# Mutations in a minibinder designed against a Rieske domain-containing protein

The target is a Rieske domain-containing protein from Candidatus Marsarchaeota group 2.

Target sequence: MLTWVRLCSLRELEDGKPKGFNVRGRDLVALRVGSMVYVCDRWCTHEQGDMGMGWVEGTVITCPDHGSQFDLAKGGKNVLGPDGEPAGSVADLHVFDVRVEGAEVNVDI

Starting binder: QRRRRRATAAKFRRKLARMPLAMIEHMLRKTAQRIRRLERRLARSRRRGGGSRRRTRRLERKLANARQVYRLLLEARRRKLRQ

Predicted structure:
Amino acid sequence: MLTWVRLCSLRELEDGKPKGFNVRGRDLVALRVGSMVYVCDRWCTHEQGDMGMGWVEGTVITCPDHGSQFDLAKGGKNVLGPDGEPAGSVADLHVFDVRVEGAEVNVDI
Amino acid sequence: QRRRRRATAAKFRRKLARMPLAMIEHMLRKTAQRIRRLERRLARSRRRGGGSRRRTRRLERKLANARQVYRLLLEARRRKLRQ
Repeated sequence: MLTWVRLCSLRELEDGKPKGFNVRGRDLVALRVGSMVYVCDRWCTHEQGDMGMGWVEGTVITCPDHGSQFDLAKGGKNVLGPDGEPAGSVADLHVFDVRVEGAEVNVDI
Repeated sequence: QRRRRRATAAKFRRKLARMPLAMIEHMLRKTAQRIRRLERRLARSRRRGGGSRRRTRRLERKLANARQVYRLLLEARRRKLRQ
């Protein structure tokens, strides 16, 4: 499905700092890691914690509410569950396809 | 097949050491709320009588894990306040 929409300018993204967006009624978070940009759903799959307020190490983002962790470079795979529960104890965070063209970040939603 | 590594207290403690104080304090508030909710659910599960031992044990494990997380968050906050 070809539903590419403009998300933001690359200059709006600070390396390693997640930023929230609403595009076409979808709440999203973008994360820049070096030359890569990842885009995922804003709301944690556990209890809707705001991933835009999450803590980031590399490509792994930690939900601020109960510490669920998702690896955005691995399709949003849950790598640590809430309250220290094992990987896979909550659903993976949905990750969208991204194209960076010039200074523009586009997402396929 | 390789076994998936489980998260450990040591791994979690290392991640907490790198987090900002404000995030630690936020997580403390959310974890305290979750502990209270789990305590209420567990009390209800125990009152129903013997029909749900599996649910009660699951709630007990979740509560124990949440309490351990809370303790580690307090430890991390204390370390940051001393620095």

All structures and effects on binding described here are computed predictions, and none has been measured.

## Round 1: R4H+M27E+R37F

R4H+M27E+R37F is inferior by the score to the starting design, which remains the running best. Binder Arg4, in helix 1, only grazes target Ala87, but in helix 2, Met27 rests against target Pro64 and Arg37 forms a salt bridge with target Glu47. The variant cannot be placed reliably. Removing two arginines and adding a glutamate plausibly suits this acidic site poorly, although no single mutation can be blamed.

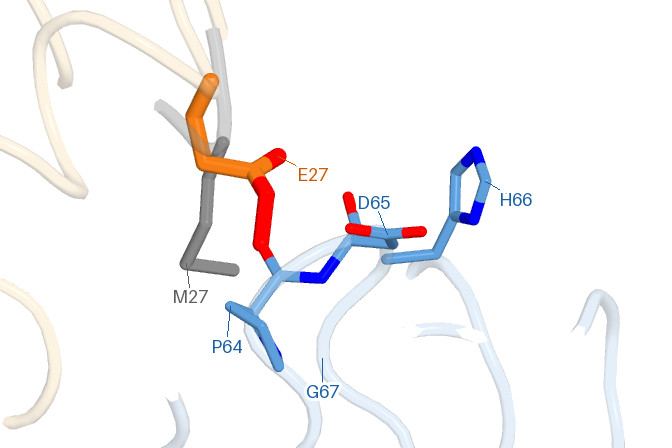
M27E near target Pro64, Asp65, His66 and Gly67, with the old side chain gray, the new one orange and target residues blue. These views use one predicted model apiece and draw its polar contacts as dashes; the text counts only contacts that most of the models share.

## Round 2: K62H

K62H, in helix 3, is also inferior by the score and is discarded. Binder Lys62 has no persistent partner in the starting design, yet with histidine there the binding mode becomes uncertain. The contacts do not explain this, though lost positive charge may contribute.

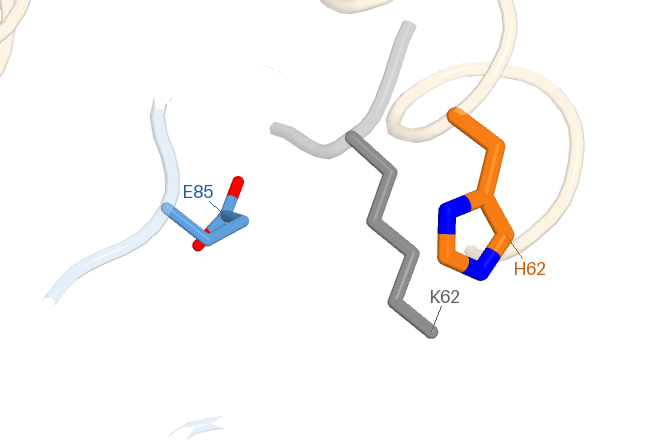
K62H beside target Glu85.

## Round 3: Q1G

With Q1G, the design is superior by the score and becomes the running best. Neither glutamine nor glycine at the binder's N-terminus holds a contact with the target. Elsewhere, binder Lys15 shifts its packing from target Gln69 to Glu57, and binder Met23 loses its packing against target Pro64. These changes offer no clear reason for the gain.

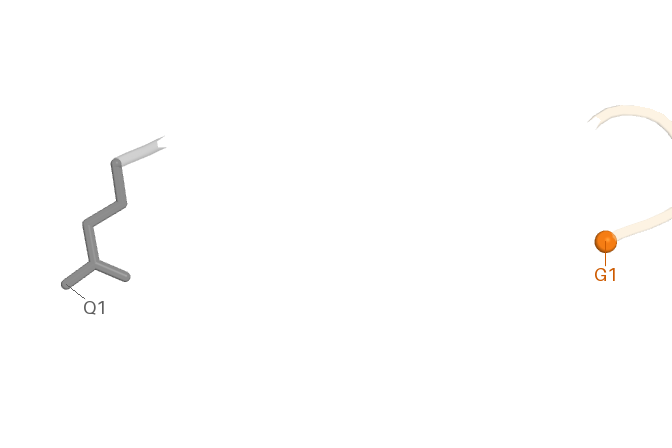
Q1G, with the old binder laid onto the new pose and no target residue close enough to draw.

## Round 4: R5L

R5L, in helix 1, is far inferior by the score, so arginine stays. Binder Arg5 makes no lasting contact with the target, and the leucine variant has no dependable pose. Reduced long-range attraction to the acidic surface is a possible cause, but no contact accounts for the result.

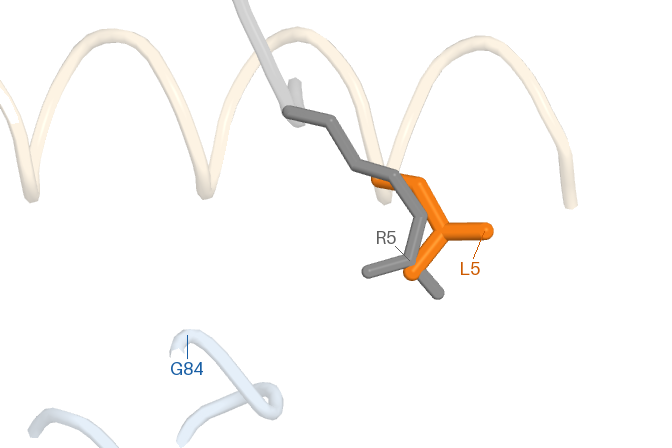
R5L near target Gly84.

## Round 5: P20E

By the score, P20E is far inferior to the running best and is dropped. Binder Pro20, in the loop between helices 1 and 2, lies against target Trp55, whereas the variant's placement is unresolved. Proline restrains the backbone and offers a nonpolar ring to the indole, and a flexible, charged glutamate probably does neither job well.

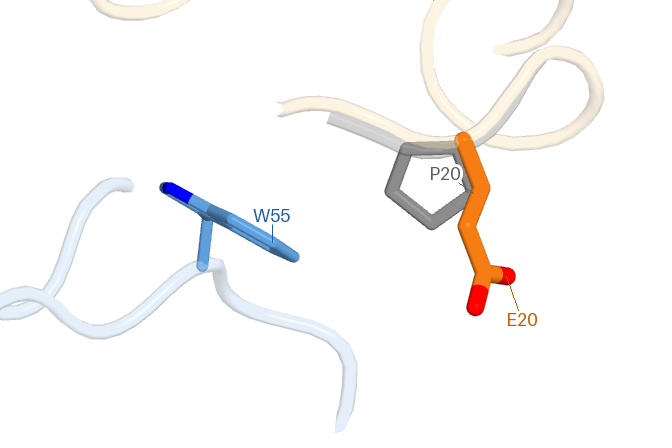
P20E and target Trp55, with the variant laid onto the earlier design's pose.

## Round 6: M27S

M27S proves far inferior by the score and is not kept. Binder Met27 reaches from helix 2 to target Pro64, and no reliable complex emerges with serine. Serine is probably too short to cover the proline ring, and it also favors a helix less than methionine does.

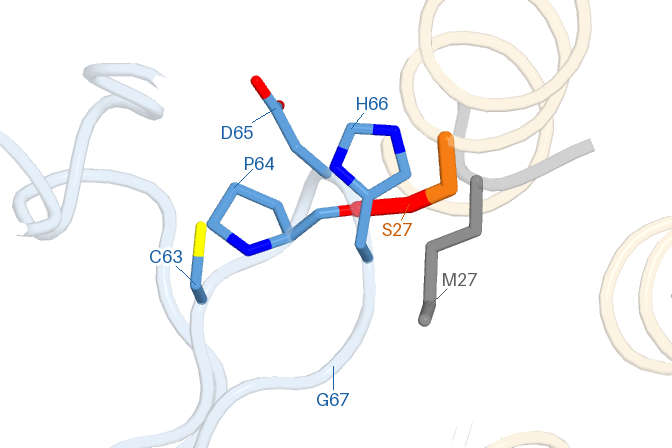
M27S with target Cys63, Pro64, Asp65, His66 and Gly67.

## Round 7: M27R

M27R is likewise far inferior by the score, leaving the running best unchanged. It replaces the binder's nonpolar contact to target Pro64 with a long, charged side chain whose position cannot be established. Arginine may be hard to accommodate among the neighbors it has in this design, and added positive charge is evidently not sufficient.

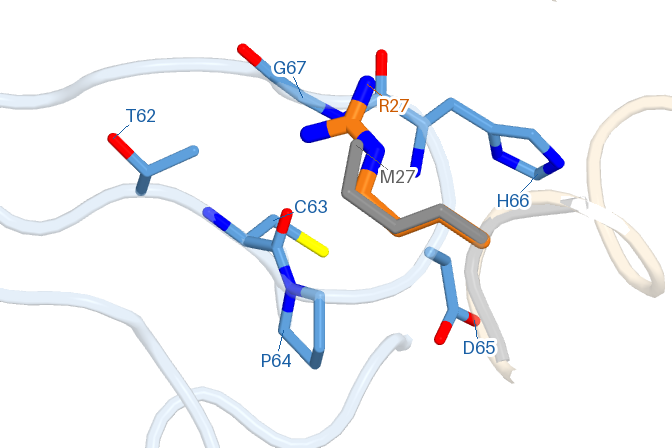
M27R overlaid on the earlier design's pose, with target residues Thr62 through Gly67.

## Round 8: R4W+R18Y+A66L

The combination R4W+R18Y+A66L is far inferior by the score and is rejected. In the running best, binder Arg4 has no stable contact, Arg18 pairs with target Glu57, and binder Ala66 just brushes target Asp83. The variant yields no trustworthy pose. Tyrosine cannot preserve the salt bridge and leucine may crowd the aspartate, but the three effects cannot be separated.

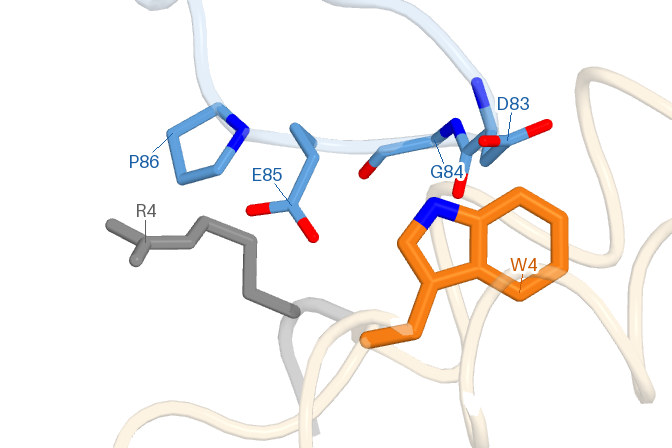
R4W overlaid on the earlier design's pose, with target Asp83, Gly84, Glu85 and Pro86.

## Round 9: M23Y

M23Y gives a design far inferior by the score, and methionine is retained. Binder Met23, early in helix 2, sits against target Trp55, while the tyrosine variant has no well-defined binding mode. A broad, rigid ring may not fit the space that an aliphatic chain occupies there.

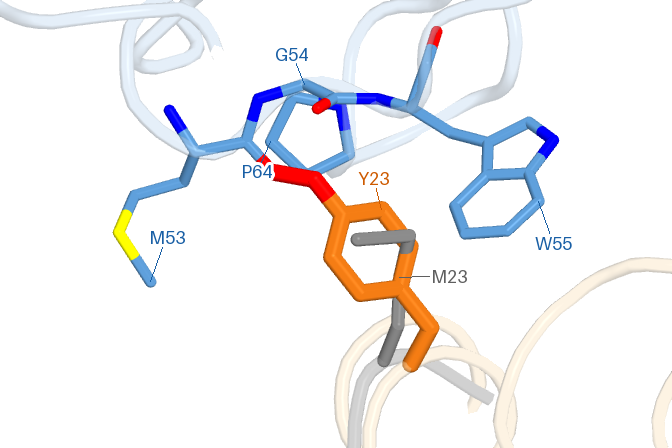
M23Y with target Met53, Gly54, Trp55 and Pro64.

## Round 10: P20A+R37N+A66V

P20A+R37N+A66V is far inferior by the score and is set aside. The binder gives up the Pro20 ring that meets target Trp55 and the Arg37 charge that pairs with target Glu47. It also acquires a branched side chain where its Ala66 skims target Asp83. Any of these could matter, and the modelled complex is too uncertain to distinguish them.

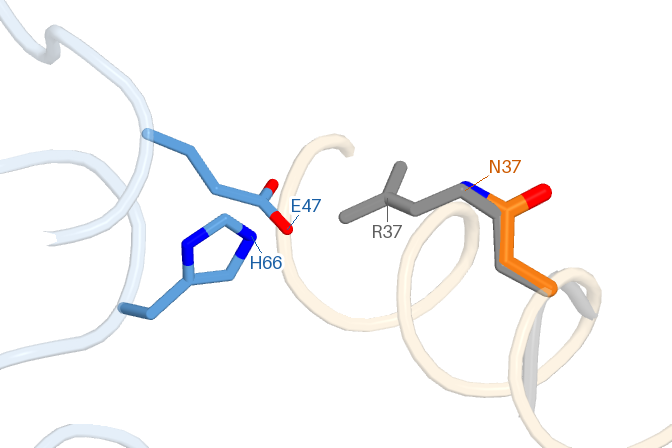
R37N overlaid on the earlier design's pose, with target Glu47 and His66.

## Round 11: H26Y

With H26Y, the binder is far inferior by the score, and the running best stands. Binder His26, in helix 2, both contacts target Pro64 and hydrogen-bonds to target Asp65. No contacts can be assigned to the tyrosine. Its hydroxyl lies farther from the backbone than the histidine nitrogens do, so it probably cannot reproduce both interactions.

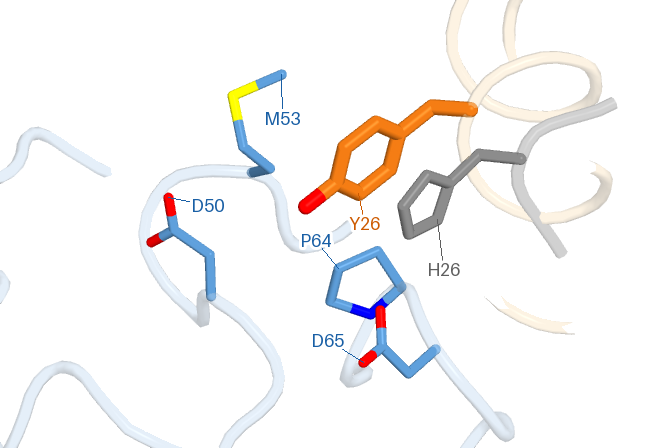
H26Y with target Asp50, Met53, Pro64 and Asp65.

## Round 12: R18I+H26R+M27L

R18I+H26R+M27L is far inferior by the score and is not carried forward. It removes the salt bridge from binder Arg18 to target Glu57 and replaces binder His26 and Met27, which both lean on target Pro64. The variant cannot be positioned with confidence. Disturbing these contacts together is a plausible cause, with each mutation's share unknown.

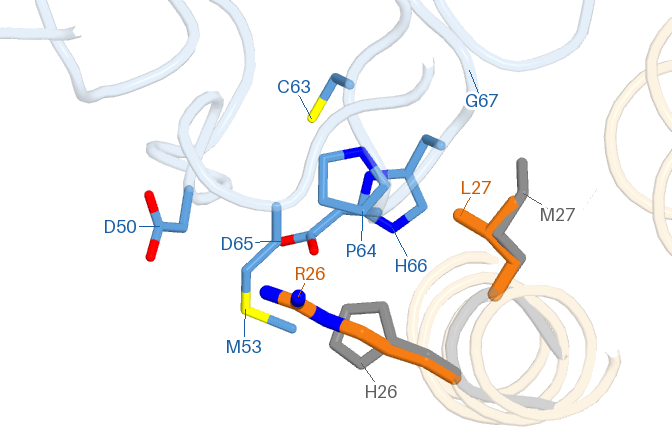
H26R+M27L overlaid on the earlier design's pose, with target Asp50, Met53 and Cys63 through Gly67.

## Round 13: M23L

M23L is superior by the score and joins Q1G in the running best. Binder Met23 packs only against target Trp55, whereas Leu23 reaches both Trp55 and Pro64, restoring a contact lost in round 3. The branched aliphatic side chain seems to fit between the two rings better than either methionine or the bulkier tyrosine.

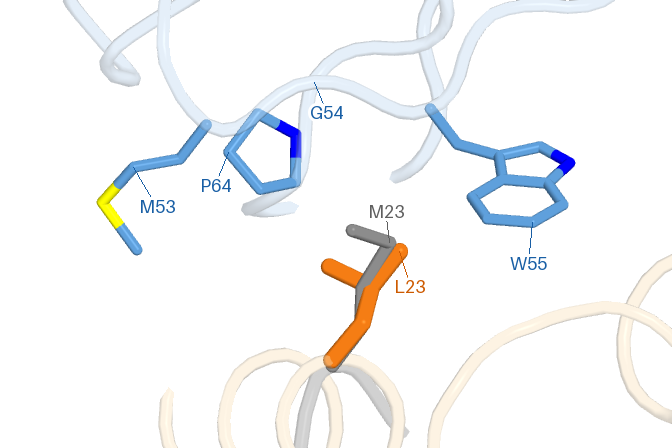
M23L with target Met53, Gly54, Trp55 and Pro64.

## Round 14: R37Y

Against the new running best, R37Y is far inferior by the score and is discarded. A neutral ring replaces the binder's salt bridge partner for target Glu47, and the pose becomes unreliable. Unlike rounds 1 and 10, this round isolates position 37, supporting the inference that its charge pair matters.

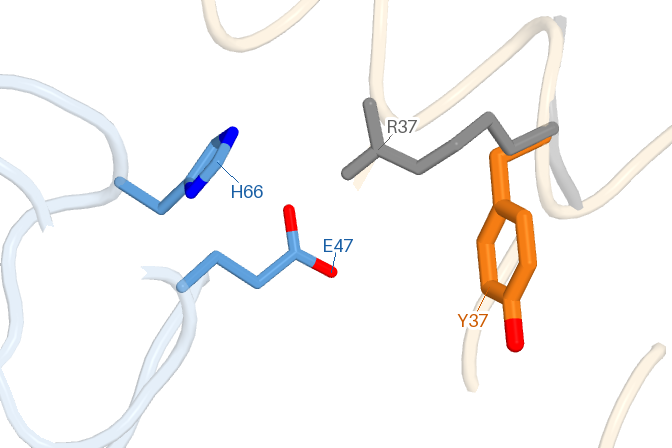
R37Y overlaid on the earlier design's pose, with target Glu47 and His66.

## Round 15: P20Y

P20Y is far inferior by the score, so proline remains. Tyrosine could in principle stack on target Trp55 in place of binder Pro20, but no convincing arrangement is predicted. Together with P20E, this suggests that the loop depends on proline's compact shape or backbone restraint.

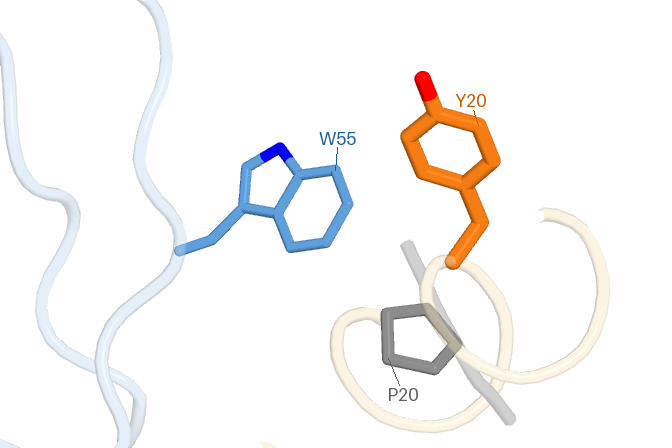
P20Y overlaid on the earlier design's pose, with target Trp55.

## Round 16: M19Q+L23S+M27R

By the score, M19Q+L23S+M27R is far inferior, and it is dropped. Binder Met19 and Leu23 both cover target Trp55, with the leucine also meeting Pro64, while binder Met27 now only skirts target Pro64 through Gly67. The variant's contacts are indeterminate. Polar residues at 19 and 23 probably erode the nonpolar patch, although the arginine may contribute too.

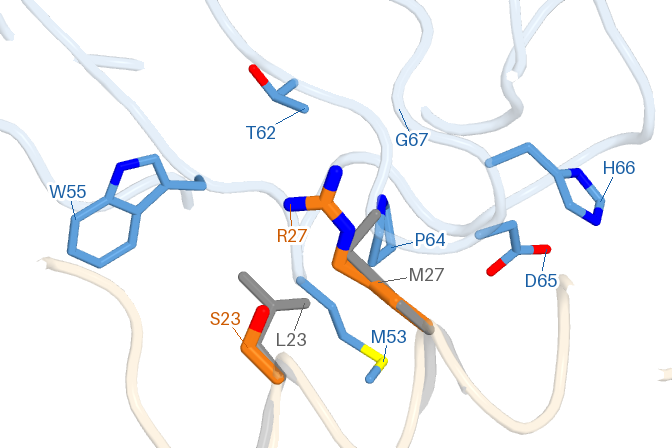
L23S+M27R overlaid on the earlier design's pose, with target Met53, Trp55, Thr62 and Pro64 through Gly67.

## Round 17: R4K+M27R+V69A

R4K+M27R+V69A is superior by the score, and all three mutations enter the running best. Where binder Met27 made only glancing contact, Arg27 lies along target Pro64, Asp65 and His66 and forms a salt bridge with Asp83. Binder Ala69 touches target Asp83 as valine did, and binder position 4 still has no regular partner.

Elsewhere, target Asp83 gains a hydrogen bond from binder Thr31 and packing from binder Ala66, and binder Lys30 now rests on target His66. Binder Arg34 loses its hydrogen bond to target His46 and its salt bridge to Glu47.

Because M27R alone is far inferior in round 7, its effect appears to depend on context. The smaller Ala69 may make room around target Asp83, or binder Leu23, absent in rounds 7 and 16, may steady the pose. No variant separates these possibilities or excludes a role for R4K.

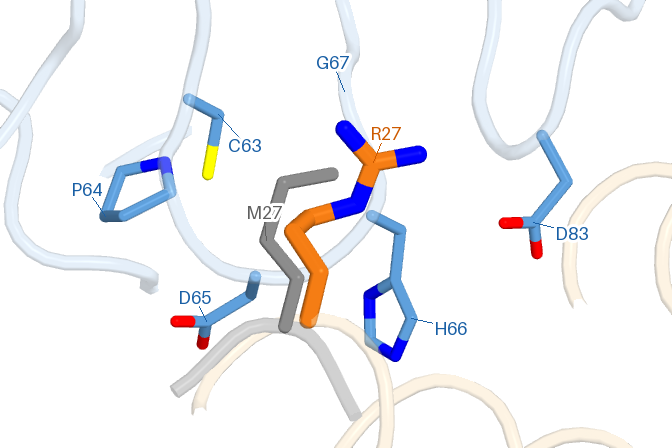
M27R with target Cys63 through Gly67 and Asp83.

## Round 18: K15E

K15E, a charge reversal in helix 1, is superior by the score and is kept. Binder Lys15 packs and forms a salt bridge with target Glu57. Glu15 instead hydrogen-bonds to target Gln69, while bringing its negative charge close to Glu57. The new bond may offset the repulsion, especially as binder Arg18 still pairs with that glutamate, but the contacts do not fully explain the gain.

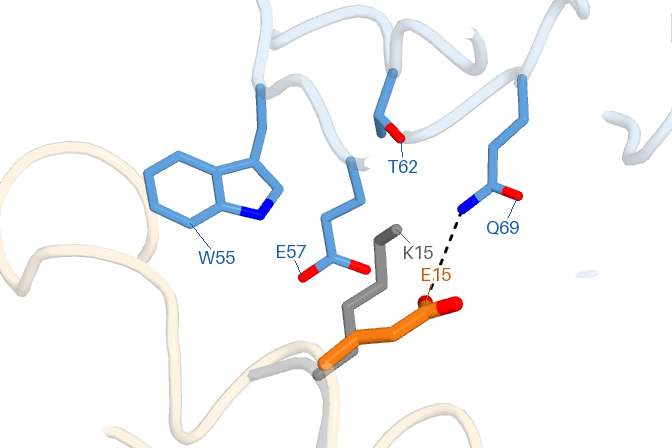
K15E with target Trp55, Glu57, Thr62 and Gln69.

## Q1G+R4K+K15E+M23L+M27R+V69A

The best design overall carries these six mutations. It is far superior to the start by the score, and its interface is predicted with confidence.

Final binder: GRRKRRATAAKFRRELARMPLALIEHRLRKTAQRIRRLERRLARSRRRGGGSRRRTRRLERKLANARQAYRLLLEARRRKLRQ

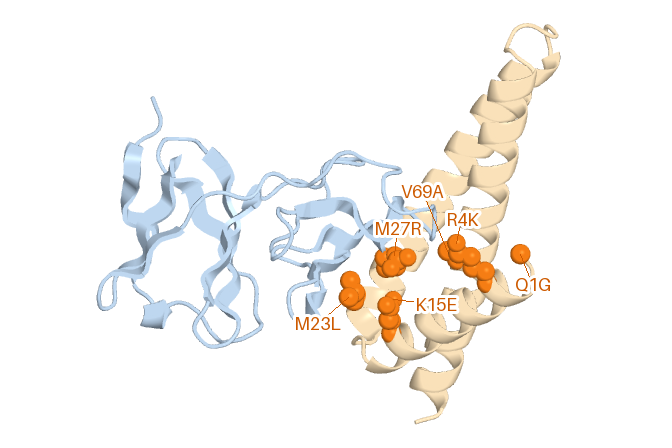
The whole final complex, with the target pale blue, the binder pale orange and side chains that differ from the start as orange spheres.

## What the predictions favor

The predictions favor a close-fitting nonpolar patch over target Trp55 and Pro64. The binder supplies Met19 and Pro20 from its loop and leucine at 23, with His26 alongside to contact target Pro64 and hydrogen-bond to Asp65.

Around this patch, they favor long, basic binder side chains facing target carboxylates: Arg18 to Glu57, Lys30 to Asp65, Arg34 to Asp83 and Glu85, Arg37 to Glu47 and, in the final design, Lys62 to Glu85. Target Asp83 is also met by binder Arg27, Thr31, Ala66 and Ala69, although arginine at 27 is favored only in designs that also have Lys4, Leu23 and Ala69. Binder position 15 is an exception to charge matching, since a glutamate hydrogen-bonded to target Gln69 is preferred to lysine.

For predicted binding, the changes to avoid are glutamate or tyrosine at 20, tyrosine at 23, 26 or 37, and serine at 27. Evidence against replacing binder Arg18 or Met19, or enlarging Ala66, comes only from combined mutations. Basic residues without a steady contact also warrant caution, as both R5L and K62H are disfavored.